# Minibinder mutations at a serine/threonine protein phosphatase interface

The target is a serine/threonine protein phosphatase from Actinomycetes.

Target sequence: MSAPPPEGLPDPEDVFDHLRREDGEHVGYIEMSADGRFIPYDRLWVRRSEAMELDEAEAVLDAIGLRLLAEDWLLEEDDLQTGEASWTRVRIREIHRDRVIVARAMEDLSATNIAKSVDLIGAIELPLPTTRLRSAS

Starting binder sequence: GKVERIYGKGRIYPLPGYEPVAEAEKDGYKYEVEFSKKKRIILVRVRRGDDIYFFPYKLADPDVEVEEVDLEELLEEVAREL

In silico complex, binder last:
């Protein structure tokens, strides 16, 4: 008995990791399409372009990798009483292959030399790919 | 493990607006410490394999330089939260 692949993900046999050559950082994934072209996905498994040449797909991911790490995001929260989406500003706390953990920044009320800004409470884990995150820019 | 302070060019590719400060490695985790002068944020990025963790700390006192921070103590706190 085998589980079907998660929806929205390419066949793992057709996908390889892309490591940025300058530092070996895993900045995304590249799918080999049936027509011999390549599709870039970022670390959140978002498709970043139509099928293209390999070096072009690599360049797309190299440029995005730093932006992904630095961006604020909007998290969709359902508001069934109003019928409108509610979007909460979050930051990425952890990135994993199959999930992302996001949290709202918590301002420390203490006037100390170093104030922790990590939100240890209220972190939200999302399986990837997700439709609940979008760039806040 | 021991914290190695670095300045200038290293193996750390910092986030926009950050400069590399230090690195360390312990128990398979690679710690990369960056500092934003404008935001006064010390960012500890921790990596193991595909997993990346972000620990931002505000350096709120304007009279304290990042070089004065006890990075060993800070990284021990980070390690306890992994």
């Amino acid at each position: 008995m085998s589980a079907p692949p998660p929806e929205g993900l390419p066949d793992p046999e057709d996908v390889f990791d892309h490591l940025r050559r300058e530092d070996g950082e895993h900045v995304g994934y590249i799918e080999m399409s049936a027509d011999g072209r390549f599709i870039p996905y970022d670390r959140l498994w978002v498709r970043r372009s139509e099928a293209m040449e390999l070096d072009e797909a690599e360049a797309v991911l190299d440029a995005i990798g730093l932006r992904l790490l630095a961006e604020d995001w909007l998290l969709e929260e359902d508001d069934l009483q109003t019928g409108e989406a509610s979007w909460t500003r979050v930051r990425i706390r952890e990135i994993h292959r199959d999930r992302v953990i996001v949290a709202r920044a918590m301002e420390d009320l203490s006037a100390t030399n170093i104030a922790k800004s990590v939100d240890l409470i209220g972190a939200i884990e999302l399986p990837l790919p997700t439709t609940r995150l979008r760039s806040a820019s | 493990g021991k914290v190695e302070r670095i300045y200038g060019k290293g193996r750390i590719y910092p986030l926009p607006g950050y400069e590399p400060v230090a690195e360390a490695e312990k128990d398979g985790y690679k710690y990369e410490v960056e500092f934003s002068k404008k935001k006064r944020i010390i960012l500890v990025r921790v990596r193991r394999g595909d997993d990346i963790y972000f620990f931002p700390y505000k350096l709120a006192d304007p009279d304290v330089e990042v070089e004065e921070v006890d990075l060993e103590e800070l990284l021990e706190e980070v390690a306890r939260e992994l």

All structures and binding effects are computed, not measured.

## Strand 4 and nearby positions

If Y57E were made in the template (the best design so far, here the starting binder), binding would probably be severely compromised. Y57, on binder strand 4, rests against target I114 and K116. The mutant cannot be placed reliably, which suggests that this particular template depends on the ring's packing.

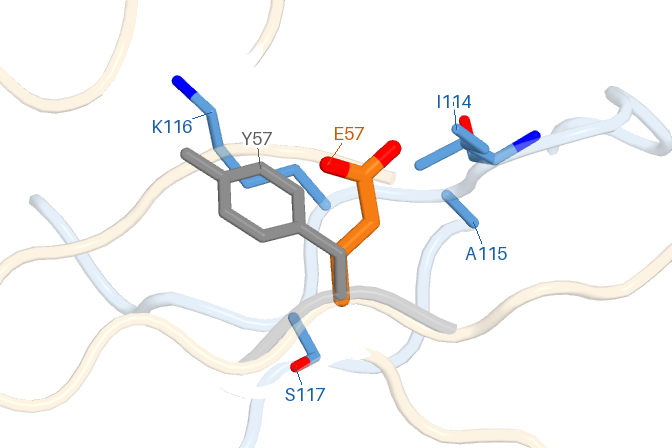
Y57E overlaid on the template's pose near target I114 and K116, with the old side chain gray, the new one orange and target residues blue. Only one of the repeated predictions is pictured each time, with dashes for its possible hydrogen bonds; a bond that most other predictions lack is treated as absent in the text.

For P56Y, the model expects binding to fall sharply. Binder P56 lies against target S117 and V118, and its backbone hydrogen-bonds to S117. No dependable complex emerges with tyrosine, which may be too bulky for this close backbone pairing.

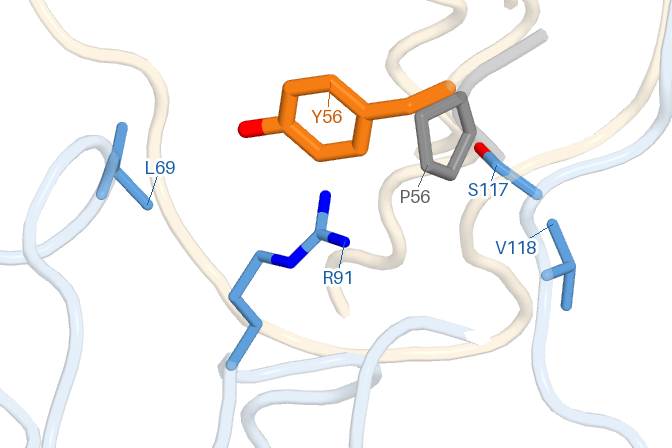
P56Y overlaid on the template's pose, with target L69, R91, S117 and V118.

Y57S brings a large decline from the template in predicted affinity. The mutant's contacts are uncertain, but serine is presumably too small to replace the ring against target I114 and K116.

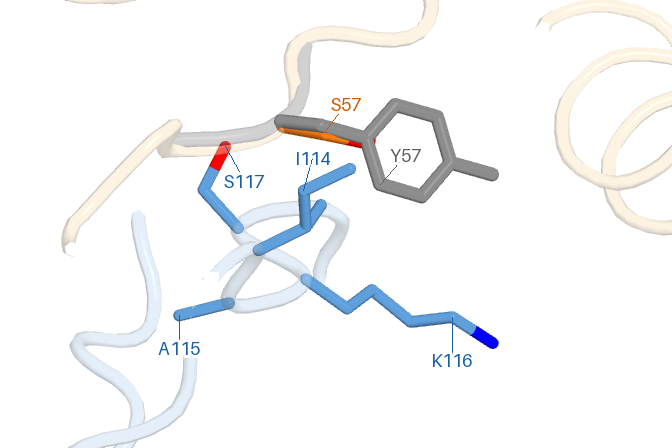
Y57S overlaid on the template's pose beside target I114 through S117.

Engineered into the template, D61E and E81Q greatly loosen modelled binding. Binder loop residue D61 only grazes target T112 and N113, whereas E81, in the helix, forms a salt bridge with target K116 and touches L120. Losing that charge is a plausible cause, but the mutant's placement is unresolved and neither mutation is isolated.

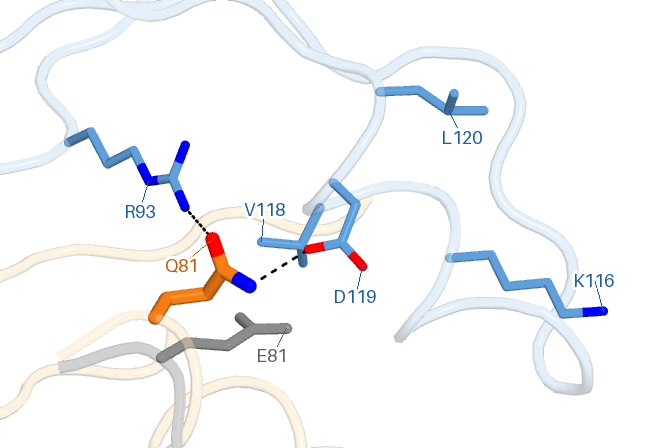
E81Q with target R93, K116, V118, D119 and L120.

What A60P does to predicted binding is weaken it. The backbone of binder loop residue A60 hydrogen-bonds to that of target N113. Proline lacks an amide hydrogen and restricts the backbone, so it may distort the loop, though no reliable complex confirms this.

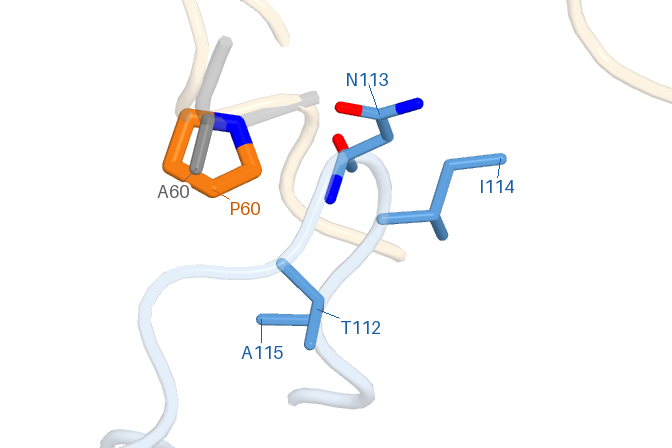
A60P overlaid on the template's pose beside target T112 through A115.

Computed affinity following I52L and Y53E turns out much lower, and the starting binder remains the template. On strand 4, I52 pairs its backbone with target I95, while Y53 lies against target E94 and H96. The new contacts are uncertain; glutamate may be repelled by E94, and leucine may also fit poorly.

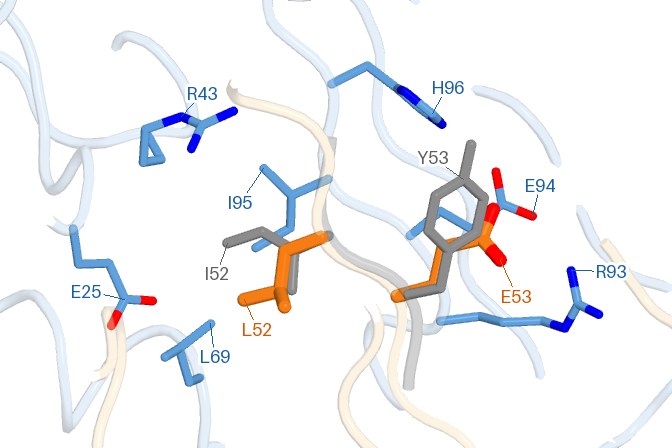
I52L and Y53E overlaid on the template's pose near target L69, E94, I95 and H96.

## The wider sheet and its loops

If E32H were made, binding would probably improve, and this mutant becomes the template. Neither residue at this strand 2 position keeps a steady hold on the target, and the backbone bond between binder A60 and target N113 disappears. The contacts do not explain the gain.

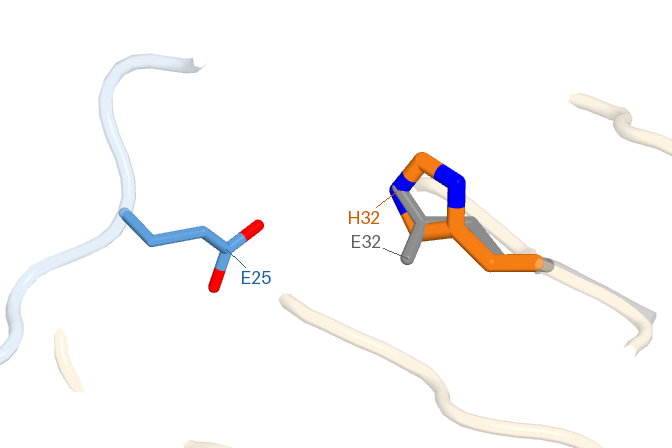
E32H with target E25.

For R47L with I52V, the model expects binding to fall. R47, on binder strand 3, forms a salt bridge with target E25 and a hydrogen bond to the G24 backbone. Binder I52 nestles against target L66 and I95. The mutant has no trustworthy placement, but leucine cannot make arginine's polar bonds and valine offers less packing surface, so either could contribute.

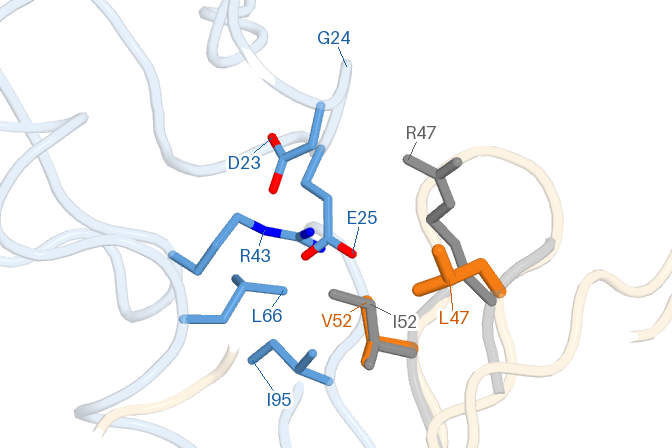
R47L and I52V with target G24, E25, L66 and I95.

Y53E alone produces a steep decline in predicted affinity, showing that it is harmful without I52L. The bound arrangement is unresolved, but the likely cost is trading a ring that covers target E94 and H96 for a negative charge beside E94.

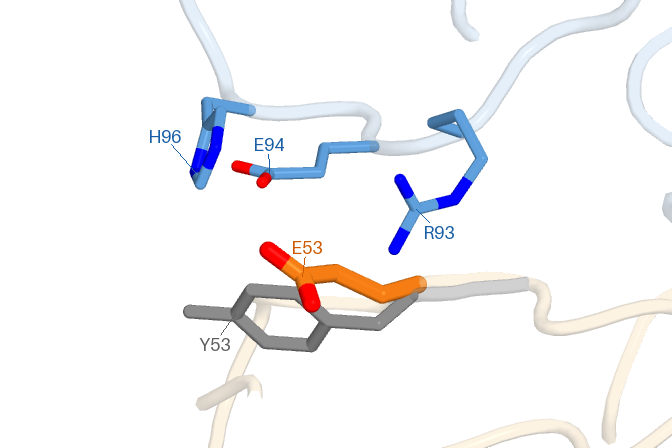
Y53E overlaid on the template's pose, with target R93, E94 and H96.

Introduced into the template, D51E greatly loosens modelled binding. D51, on binder strand 4, both touches and hydrogen-bonds to target H96. Glutamate keeps the charge yet yields no reliable complex, suggesting that side-chain length matters here.

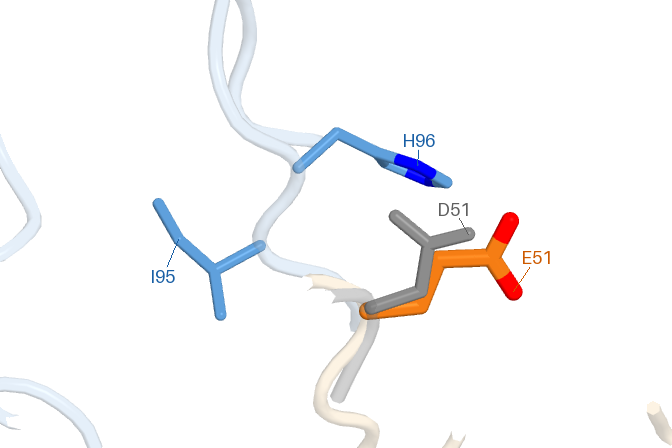
D51E with target I95 and H96.

The predicted effect of R11H with P16M is to weaken binding severely. In the binder loop, R11 forms a salt bridge with target D23, and P16 leans on target R67. Histidine is shorter than arginine and mostly neutral, while methionine lacks proline's rigidity. Either may matter, and the mutant's contacts cannot be assigned.

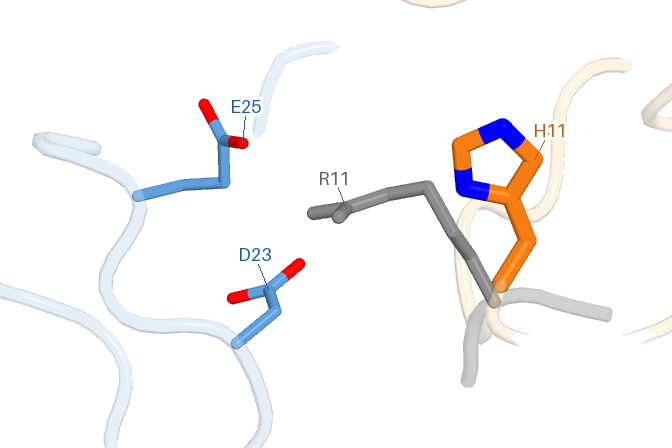
R11H with target D23 and E25.

## Side chains along strand 4

Computed affinity following F54L turns out much higher, and the mutation is carried forward. In the template, binder F54 contacts target L69 and A70. Leucine packs against L69 and R93 instead and keeps the backbone hydrogen bond to R93, while binder I52 gains contact with L69. The smaller hydrophobic side chain may let the strand settle more snugly.

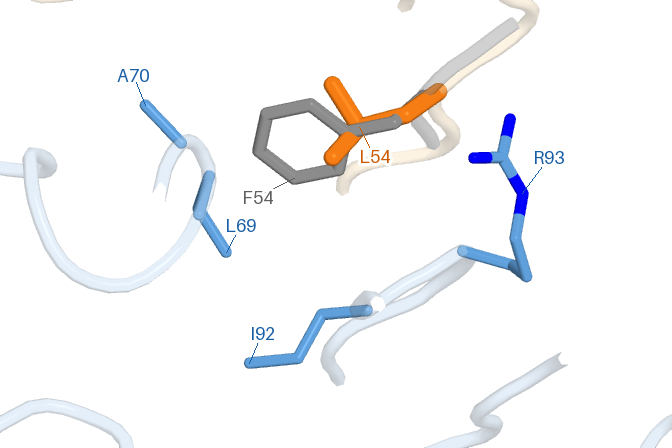
F54L with target L69, A70, I92 and R93.

If K58H were made, binding would probably be about the same. Binder K58 pairs its backbone with target A115, whereas histidine rests against target D108. One contact may offset the other, and the template keeps lysine.

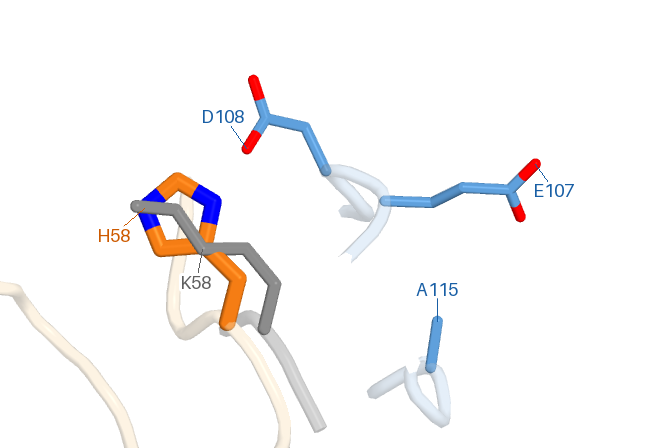
K58H with target E107, D108 and A115.

For Y53L, the model expects binding to fall. Leucine retains tyrosine's contact with target E94 but loses H96. Elsewhere, binder D50 stops packing against target R97, although binder R47 gains a hydrogen bond to the target G24 backbone. Together with Y53E, this suggests that a broad ring is best suited to spanning E94 and H96.

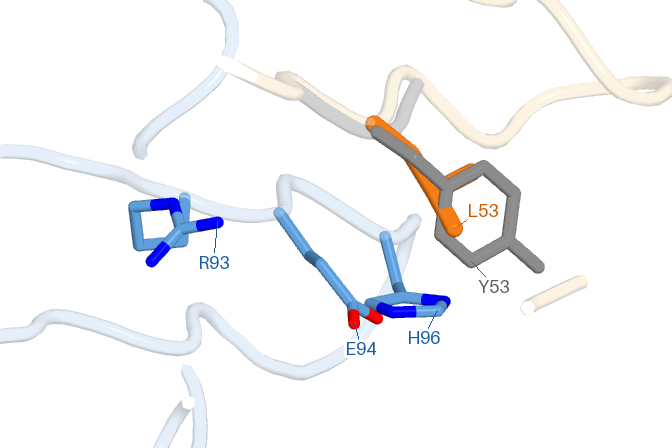
Y53L with target R93, E94 and H96.

## The target's acidic loop and the binder's strands 3 and 4

Y13N with Y57E gives an improvement in predicted affinity, and both mutations join the template. Binder loop residue Y13 lies against target R20 and D23; asparagine instead hydrogen-bonds to E22 and D23, a good use of an amide beside acidic residues. Binder E57 gives up tyrosine's packing with target I114 and K116 and finds no lasting partner.

Y57E alone is strongly unfavorable in the starting binder. The new hydrogen bonds may compensate, or the template carrying H32 and L54 may rely less on Y57. The pair does not separate these possibilities.

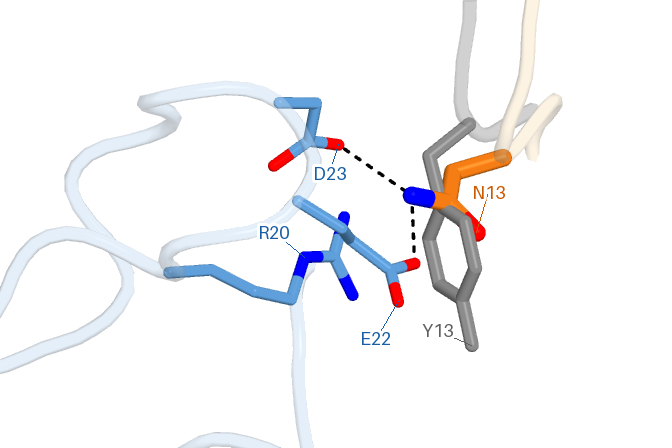
Y13N with target R20, E22 and D23.

Engineered into the template, I41K roughly preserves modelled binding and is not retained. I41, on binder strand 3, only brushes target M106 and E107, while lysine puts a positive charge near target R91. The binder shifts: its E57 and L74 now touch target I114, and its E81 touches K116. Binder R45 loses its salt bridge to target E25, and binder P56 leaves target M106, so gains and losses may cancel.

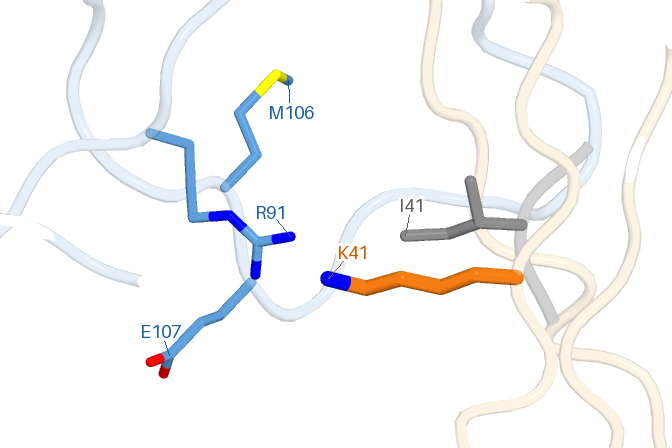
I41K with target R91, M106 and E107.

What R45Y and L54Q together do to predicted binding is weaken it. At binder position 45, the salt bridge to target E25 becomes a hydrogen bond, with packing against E25, L66 and L69. Binder Q54 keeps the contact with target L69 and the backbone pairing with R93, and adds hydrogen bonds to the L69 and I92 backbones. Binder E57 gains a salt bridge with target K116, while binder L15 loses target A70.

The added contacts may not repay the loss of the E25 charge pair or the cost of placing a polar amide in a hydrophobic patch. Neither mutation is tested alone.

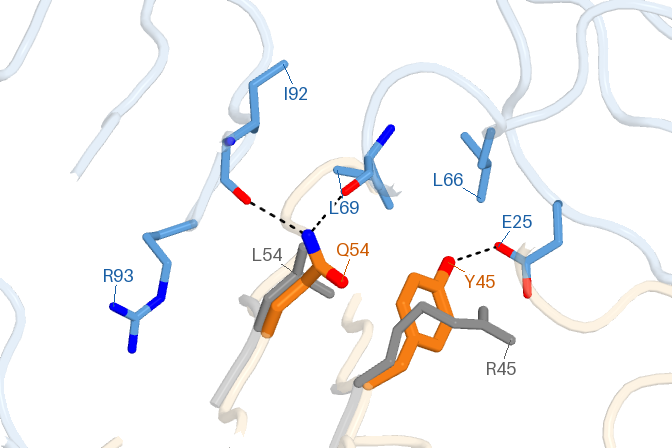
R45Y and L54Q with target E25, L66, L69, I92 and R93.

## The complete interface

The best design carries Y13N, E32H, F54L and Y57E. It is predicted to bind far better than the starting binder, with a confidently modelled interface.

Final binder sequence: GKVERIYGKGRINPLPGYEPVAEAEKDGYKYHVEFSKKKRIILVRVRRGDDIYLFPEKLADPDVEVEEVDLEELLEEVAREL

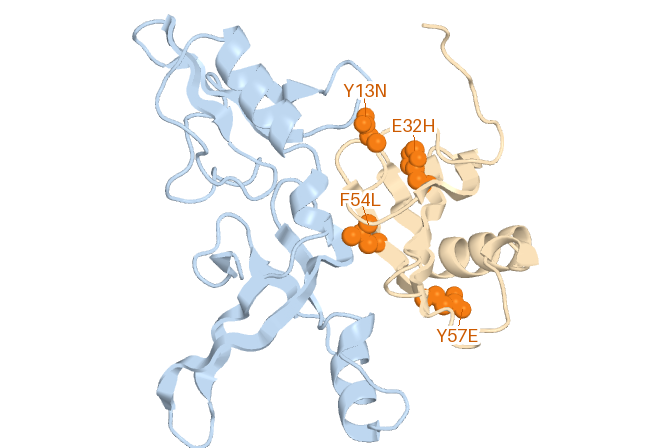
The final complex, with the target pale blue, the binder pale orange and side chains that differ from the start as orange spheres.

The predictions favor a binder whose strand 4 pairs its backbone with target R93 and I95. Along that strand, they favor a short aspartate at 51 for target H96, tyrosine at 53 across E94 and H96, and aliphatic I52 and L54 against the patch around target L69. Leucine at 54 gives the largest gain from a single mutation.

Around this core, the favored design meets the target's acidic E22–E25 loop with hydrogen-bond donors and positive charges, including binder N13, R45 and R47. Binder D50 and K39 form salt bridges with target R97 and E107, respectively, and binder L15 and P16 cover the target helix from L66 to A70. These roles rest on modelled contacts and paired mutations. Histidine at binder position 32 is favored for no evident reason.

The predictions argue against lengthening binder D51, replacing Y53 with glutamate or leucine, or combining R45Y with L54Q. In the starting binder, they also disfavor tyrosine at 56 and proline at 60. Position 57 depends on context: the starting binder appears to need its ring, whereas the final design does without it.